# Minibinder design against a MarR family transcriptional regulator

The target was a MarR family transcriptional regulator from Actinomycetes, possibly a single domain of the full protein. Its site was mostly helical, with a few adjoining loop residues, and mixed nonpolar side chains with charged and polar ones.

Target sequence: MRRSRSATVGRSSAGLSMAQLALLDPLADDVTGDGLPVGKLAAHADVSVPTATRMLKQLEANGVVTRRRSAQDERQVLIRLTEDGSSRLAAMRTELRARQSRVLSRFTPQERRALAAQLHQLAGLITDTTPGSER

Starting binder, 78 residues: NAFYEGLIELAYLYAFLLEQFLDERYQKVVKKYGKGSKKGRRARRRYKAGVKAVDRLKRRFIREVRRAEREEEAEEEQ

This is the structural model for those sequences.
């Protein structure tokens, strides 16, 4: 019943959901480190500004991001990764890539191509089966 | 919500798989012709464009997942 602490440490060091990862990805690519407006993060993630704001409040409470006003426009709030947030995002990306590599190692090259085609179809089916498409 | 979290992870897997195919194709050209050759430079440009296209596909997939999640949440509030 005792589990390896190495597996638990990997999960605890990441601590981010997939939804949070997808929201934060533009900040990982921000080479200036100055931060991005909430509206830009919301647009990239295709969520409403209120939804992005709620998620970012959670992330700020967890020490992942900080909010600051823009020097150029005090009405504009910029979102930045903290040092801890940057480390946690990098750790989660590393864990994800390792898991993905392990999963894909179980497939032949032909099976991987078939998988890619099926995942493409799945994206289309999600759109077709949403309540908006039926109702 | 564990279901929508899983779908987002599938979108990342999809992107990772496509990027592996792009990288493999690029590396074959580099091995055969050299990175600095005309064919190598063209392959690098195609690789970079492919990575951007894969990123757009990943974001579109996640957008569709989040749209479905929002629609489910709105129905629960009504």

The site included target residues 17–25, 44–47 and parts of 96–131, which the binder met with two helices. All structures and binding effects here were computed, not measured. Each trial mutated the best binder so far, called the reference, and was compared with it.

## Trial 1: Tyr12Lys

Tyr12Lys, in binder helix 1, was predicted to destabilize the complex severely. The tyrosine had packed against target Met18, Leu21, Ala22 and Leu96 and hydrogen-bonded to Asp25. The variant could not be placed with confidence and was dropped. Lysine might pair with Asp25, but it probably could not replace the ring among the nonpolar residues.

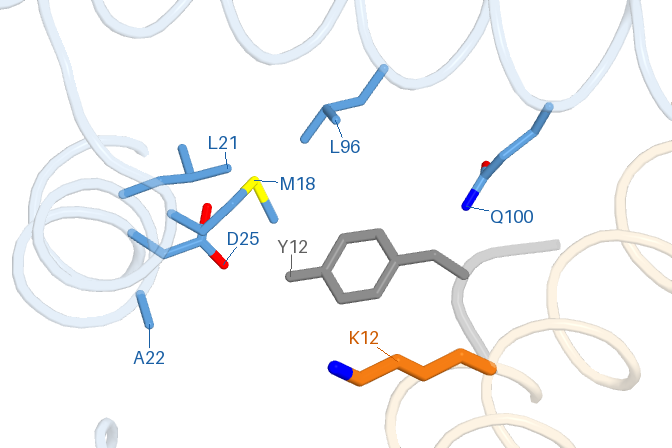
Tyr12Lys near target Met18, Leu21, Ala22, Asp25 and Leu96, with the old side chain gray, the new one orange and target residues blue. Dashes in these pictures mark polar contacts in a single prediction; the description keeps to bonds found in a majority of the models.

## Trial 2: Ile62Asn

Ile62Asn, in helix 2, was predicted to destabilize the complex and was not kept. Isoleucine had rested on target Ala22, and no reliable binding arrangement emerged with asparagine. A polar amide was presumably a poor partner for alanine's methyl group.

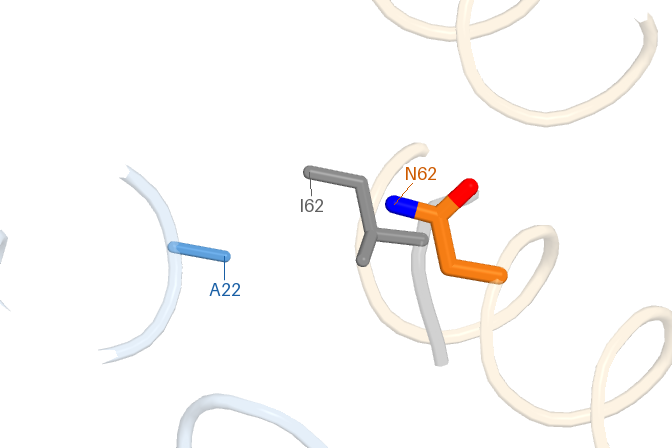
Ile62Asn beside target Ala22.

## Trial 3: Ile8Val

A less stable complex was predicted for Ile8Val, so the reference stood. Isoleucine in helix 1 had covered target Met18 and Ala19, whereas valine only grazed Met18. Binder Glu9 also lost its salt bridge to target Arg99, and binder Arg66 its hydrogen bonds to the backbone of Ala19 and Ala45. Valine, one carbon smaller, seemed too short for this patch.

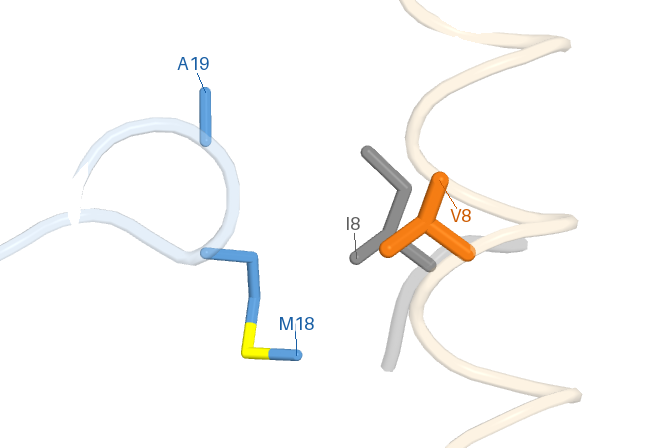
Ile8Val with target Met18 and Ala19.

## Trial 4: Leu13Glu

Leu13Glu was predicted to destabilize the complex strongly and was discarded. This helix 1 leucine had lain against target Gln100 and Leu104, and the variant's placement was uncertain. Burying a carboxylate beside Leu104 would likely cost hydration with little in return.

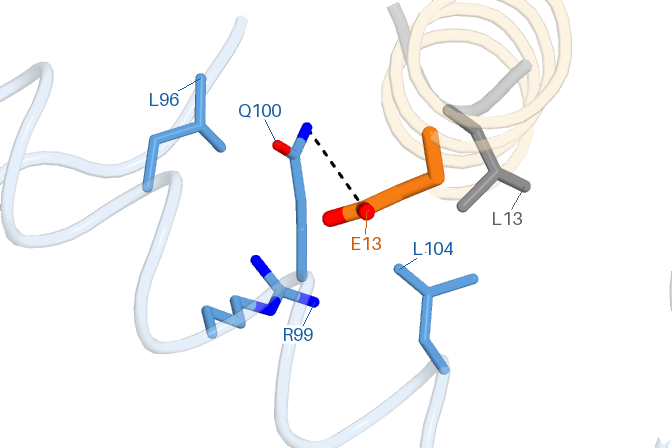
Leu13Glu among target Leu96, Arg99, Gln100 and Leu104.

## Trial 5: Glu9Arg

The charge reversal Glu9Arg, in helix 1, destabilized the predicted complex and was set aside. Glutamate had formed a salt bridge with target Arg99 while touching Met18 and Leu96. Arginine gave no dependable model of the interface, plausibly because it turned that attraction into repulsion.

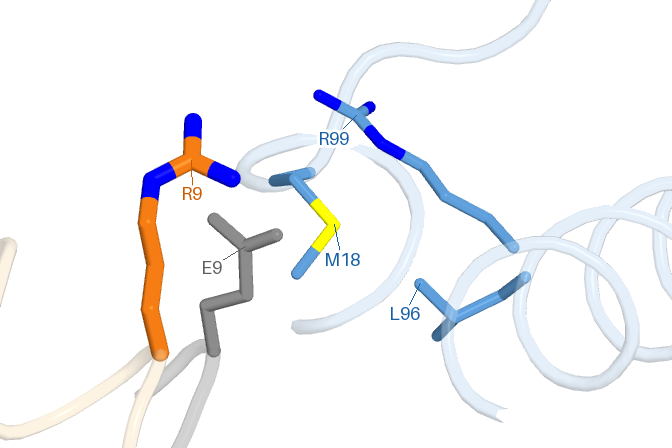
Glu9Arg near target Met18, Leu96 and Arg99.

## Trial 6: Glu71Ala

Glu71Ala was predicted to stabilize the complex and became the reference. Late in helix 2, glutamate had only brushed target Thr130, Pro131 and Gly132, while alanine settled against Pro131. A small, helix-favoring side chain may have suited the proline ring better than a charge without a partner.

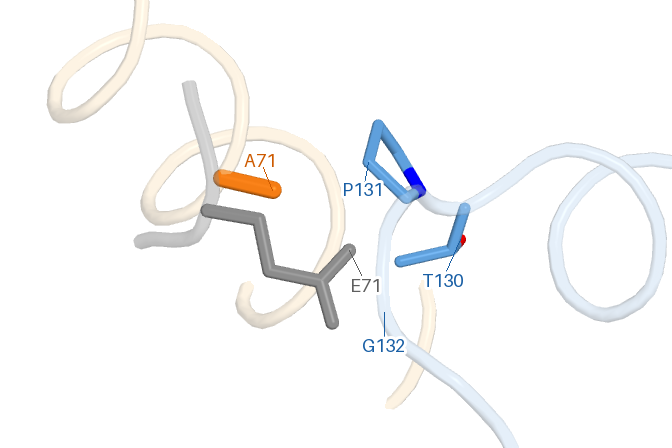
Glu71Ala beside target Thr130, Pro131 and Gly132.

## Trial 7: Tyr14Lys

Tyr14Lys, in helix 1, was rejected after it was predicted to destabilize the complex. Like tyrosine, lysine touched target Leu119 and His120 and hydrogen-bonded to His120. The losses lay elsewhere: the salt bridge from binder Lys58 to target Asp25, the packing of binder Phe61 on Leu122, and the hydrogen bond from binder Arg66 to the Ala45 backbone. The rigid ring may have helped position both helices.

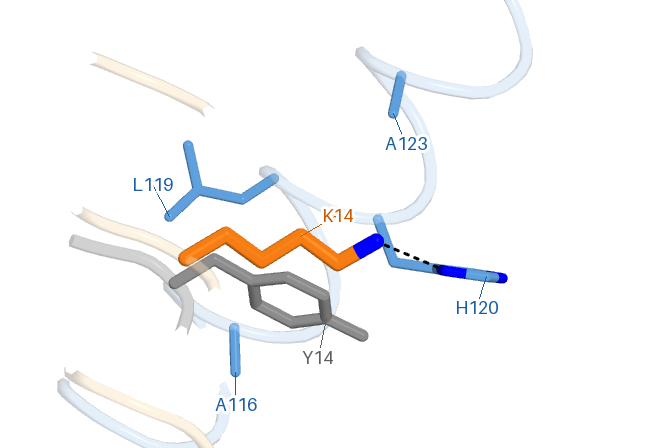
Tyr14Lys near target Ala116, Leu119, His120 and Ala123.

## Trial 8: Ile8Leu

With Ile8Leu, the complex was predicted to be more stable, and the mutation was carried forward. Leucine kept isoleucine's contacts with target Met18 and Ala19. Binder Arg66 gained contact with target Asp46 but lost its hydrogen bond to Ala19, and binder Ala71 eased off Pro131. These exchanges did not clearly explain the gain. Leucine retains the bulk that valine lacked and, without branching at the beta carbon, may have fitted the helix better.

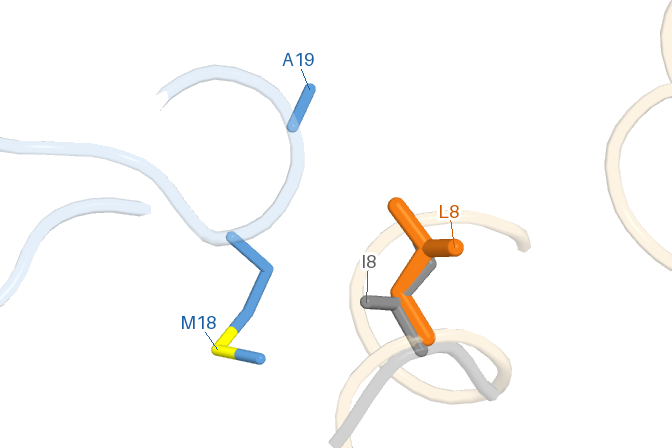
Ile8Leu with target Met18 and Ala19.

## Trial 9: Asp55Glu

Asp55Glu left predicted stability essentially unchanged and was not adopted. The helix 2 aspartate had only skimmed target His44, and the longer glutamate found no lasting partner. That marginal contact apparently contributed little.

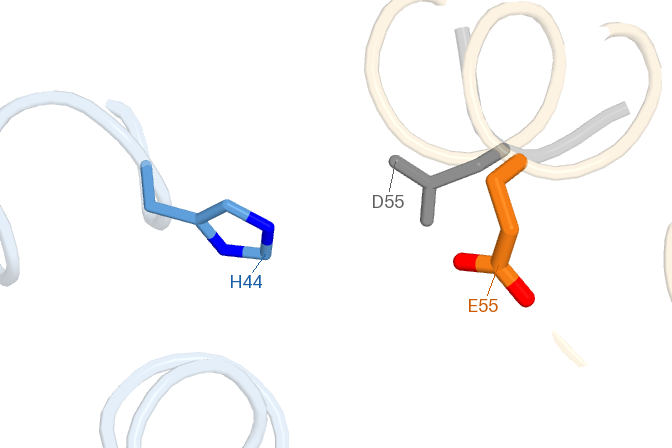
Asp55Glu near target His44.

## Trial 10: Leu57Ala and Glu64Gln

Together, Leu57Ala and Glu64Gln in helix 2 were predicted to stabilize the complex, and both entered the reference. Position 57 made no steady contact with the target before or after. Gln64 kept glutamate's hydrogen bond to target Thr127 and also packed against it, perhaps because a neutral amide is easier to bury. Binder Phe21 gained contact with target Ala116, while binder Phe61 left Leu122. Neither mutation was tested alone, so the credit could not be divided.

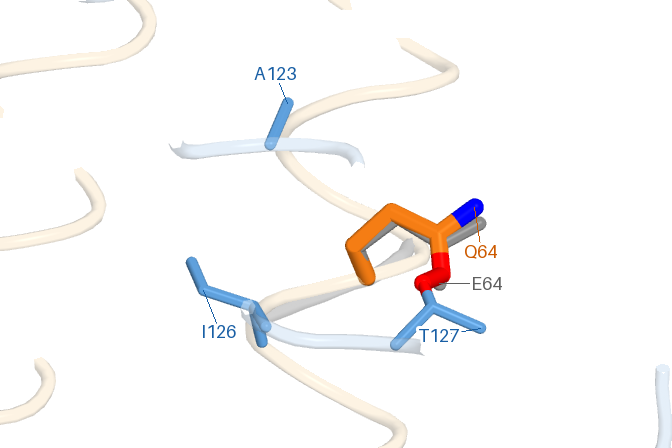
Glu64Gln near target Ala123, Ile126 and Thr127.

## Trial 11: Tyr12Arg and Phe21Tyr

Pairing Tyr12Arg with Phe21Tyr in helix 1 was predicted to destabilize the complex sharply, and neither was kept. Tyr12 had contacted target Met18, Leu21, Leu96 and Asp25, while Phe21 had lain against Arg112, Arg113 and Ala116. How the variant would sit was unclear. The result echoed Tyr12Lys, suggesting that a flexible cation could not stand in for the ring, although the effect of Phe21Tyr remained unknown.

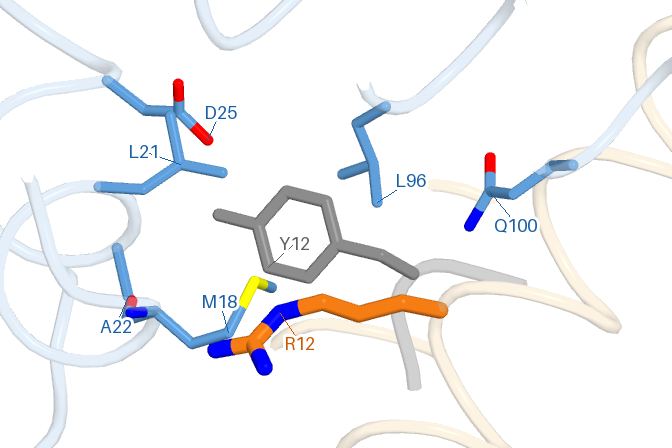
Tyr12Arg, laid onto the earlier design's pose, near target Met18, Leu21, Asp25 and Leu96.

## Trial 12: Phe16Leu and Arg66Glu

A large predicted destabilization ruled out Phe16Leu combined with Arg66Glu. In helix 1, Phe16 had spanned target Arg97, Gln100, Ser101 and Leu104. In helix 2, Arg66 had hydrogen-bonded to the target's Ala45 backbone and touched Asp46 and Val47. The variant had no trustworthy bound model. Leucine offers less surface and glutamate could repel Asp46, so either mutation might have been responsible.

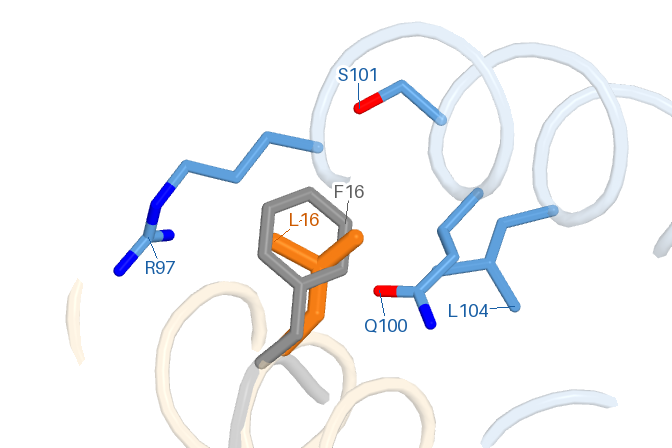
Phe16Leu near target Arg97, Gln100, Ser101 and Leu104.

## Trial 13: Phe16Ser

Phe16Ser was predicted to destabilize the complex greatly, leaving the reference in place. Where the ring had covered target Arg97, Gln100, Ser101 and Leu104, serine scarcely reached Gln100 and Leu104. Binder Tyr14 also lost contact with target Ala116. Although much of this patch was polar, it appeared to need a broad nonpolar face against the carbon portions of its side chains.

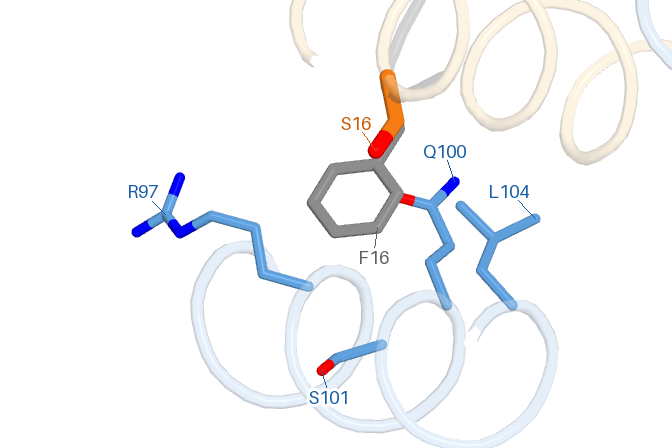
Phe16Ser near target Arg97, Gln100, Ser101 and Leu104.

## Trial 14: Leu13Ala and Ala71Ile

Leu13Ala with Ala71Ile was predicted to destabilize the complex, and the pair was dropped. Leu13 had packed against target Gln100, Leu104 and Leu119, but alanine kept only a faint contact with Gln100. Ile71 lost alanine's light touch on target Thr130 and Pro131, and binder Leu7 came away from target Ile126. Lost packing at position 13 would agree with the Leu13Glu result, but this trial did not isolate it.

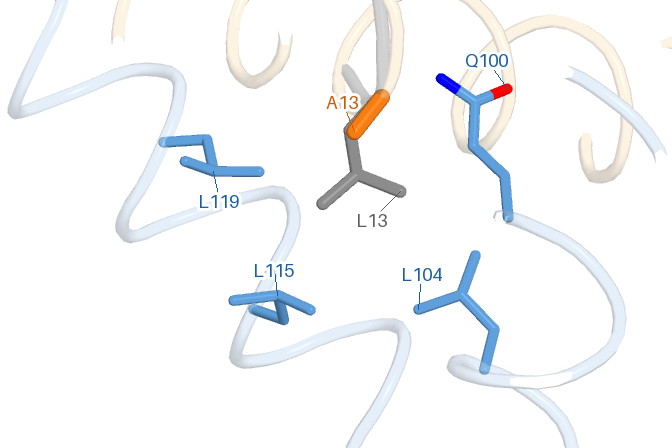
Leu13Ala among target Gln100, Leu104, Leu115 and Leu119.

## Trial 15: Val54Ala

Predicted stability held about level with Val54Ala, and valine was retained. Neither side chain at this helix 2 position engaged the target consistently, which probably explained the tolerance.

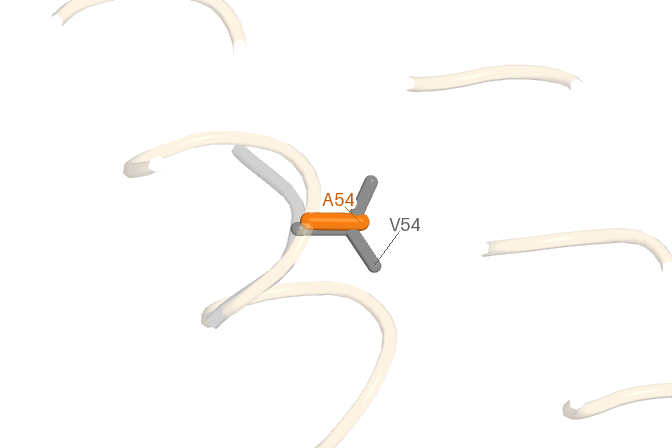
Val54Ala, with no target residue close enough to be drawn.

## Trial 16: Glu75Ala

Glu75Ala was predicted neither to stabilize nor to destabilize the complex appreciably, and it was left out. Near the end of helix 2, glutamate had just reached target Pro131, and alanine made no persistent contact. Unlike Glu71Ala, this truncation created no new packing.

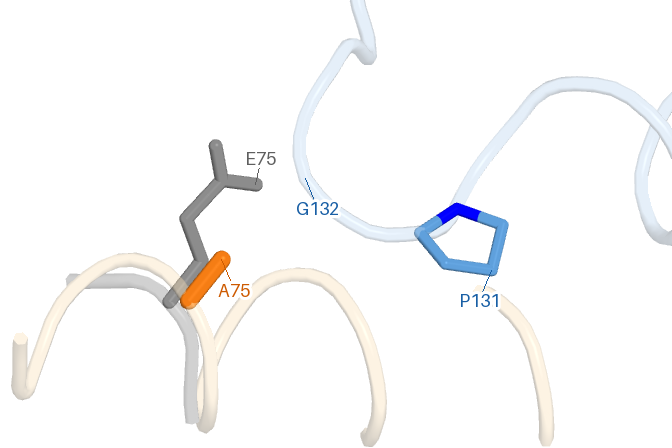
Glu75Ala near target Pro131 and Gly132.

## Trial 17: Leu7Asp

The prediction for Leu7Asp, in helix 1, was a destabilized complex, so leucine stayed. It had packed on target Ile126, a contact that aspartate lost. Binder Leu10 and Leu13 also left target Leu119, and binder Glu5 left Ser17. Binder Tyr4 gained packing on target Ala19 and Val47 and a hydrogen bond to the Ala45 backbone. The helix may have shifted, with the new contacts failing to repay the lost hydrophobic ones.

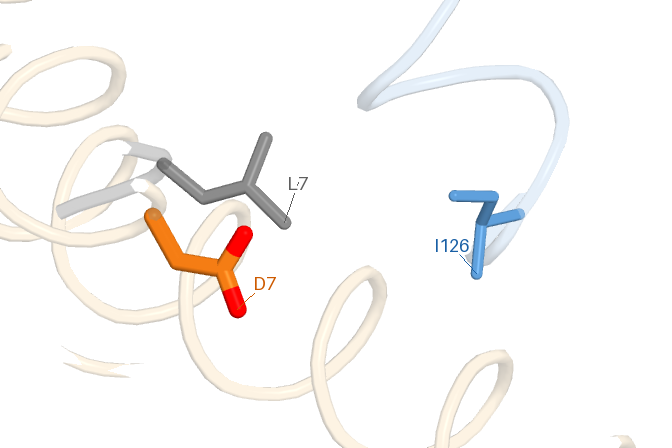
Leu7Asp beside target Ile126.

## Trial 18: Asp55Glu

Asp55Glu, tried on the current reference, again made no clear difference to predicted stability and was not kept. This time neither acid held a contact with the target, so the extra length had no evident use.

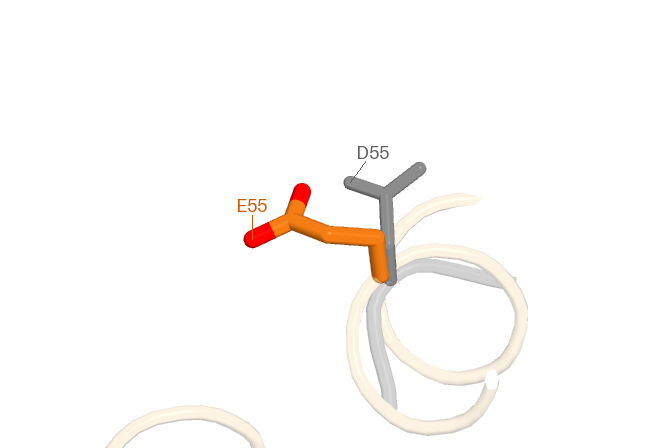
Asp55Glu, with no target residue within drawing range.

## The resulting design

The best design was the reference from trial 10, carrying Ile8Leu, Leu57Ala, Glu64Gln and Glu71Ala. Together these were predicted to stabilize the complex greatly relative to the start, and the interface was modelled with confidence.

Final binder: NAFYEGLLELAYLYAFLLEQFLDERYQKVVKKYGKGSKKGRRARRRYKAGVKAVDRAKRRFIRQVRRAERAEEAEEEQ

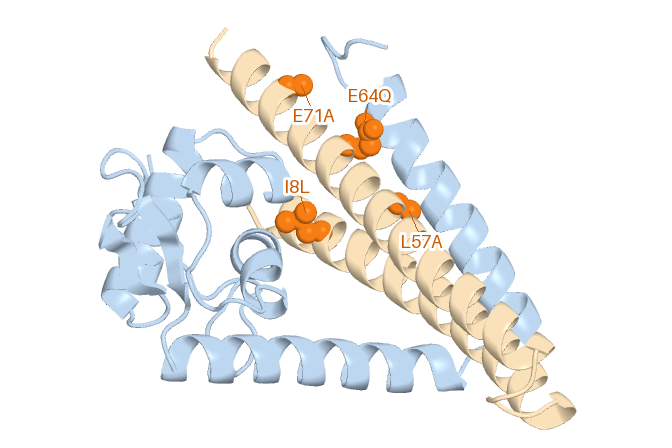
The whole final complex, with the target pale blue, the binder pale orange and side chains that differ from the start as orange spheres.

## What the predictions favored for this target

The predictions favored large aromatic and aliphatic side chains along binder helix 1. The largest losses from single mutations came at Tyr12, which combined packing around target Met18 with a hydrogen bond to Asp25, and at Leu13 and Phe16, which covered target Gln100 and Leu104. Leucine was preferred at binder position 7 against target Ile126 and at position 8 against Met18 and Ala19. Tyrosine was preferred to lysine at position 14, beside target His120. Binder Leu17 and Phe21 extended this face toward target Arg112 and Ala116, but were not tested individually.

Among polar contacts, the predictions favored an acid at binder position 9, opposite target Arg99. The best design also paired binder Lys58 with target Asp25, placed binder Arg66 and Arg70 around target Ala45 and Asp46, and set binder Gln64 against target Thr127, though their separate contributions were not established. Elsewhere in helix 2, isoleucine was favored over asparagine at position 62 and alanine over glutamate at 71, while the changes at 54, 55 and 75 mattered little.

The predictions argued against shrinking the nonpolar anchors, replacing them with charged or small polar residues, and putting a positive charge opposite target Arg99.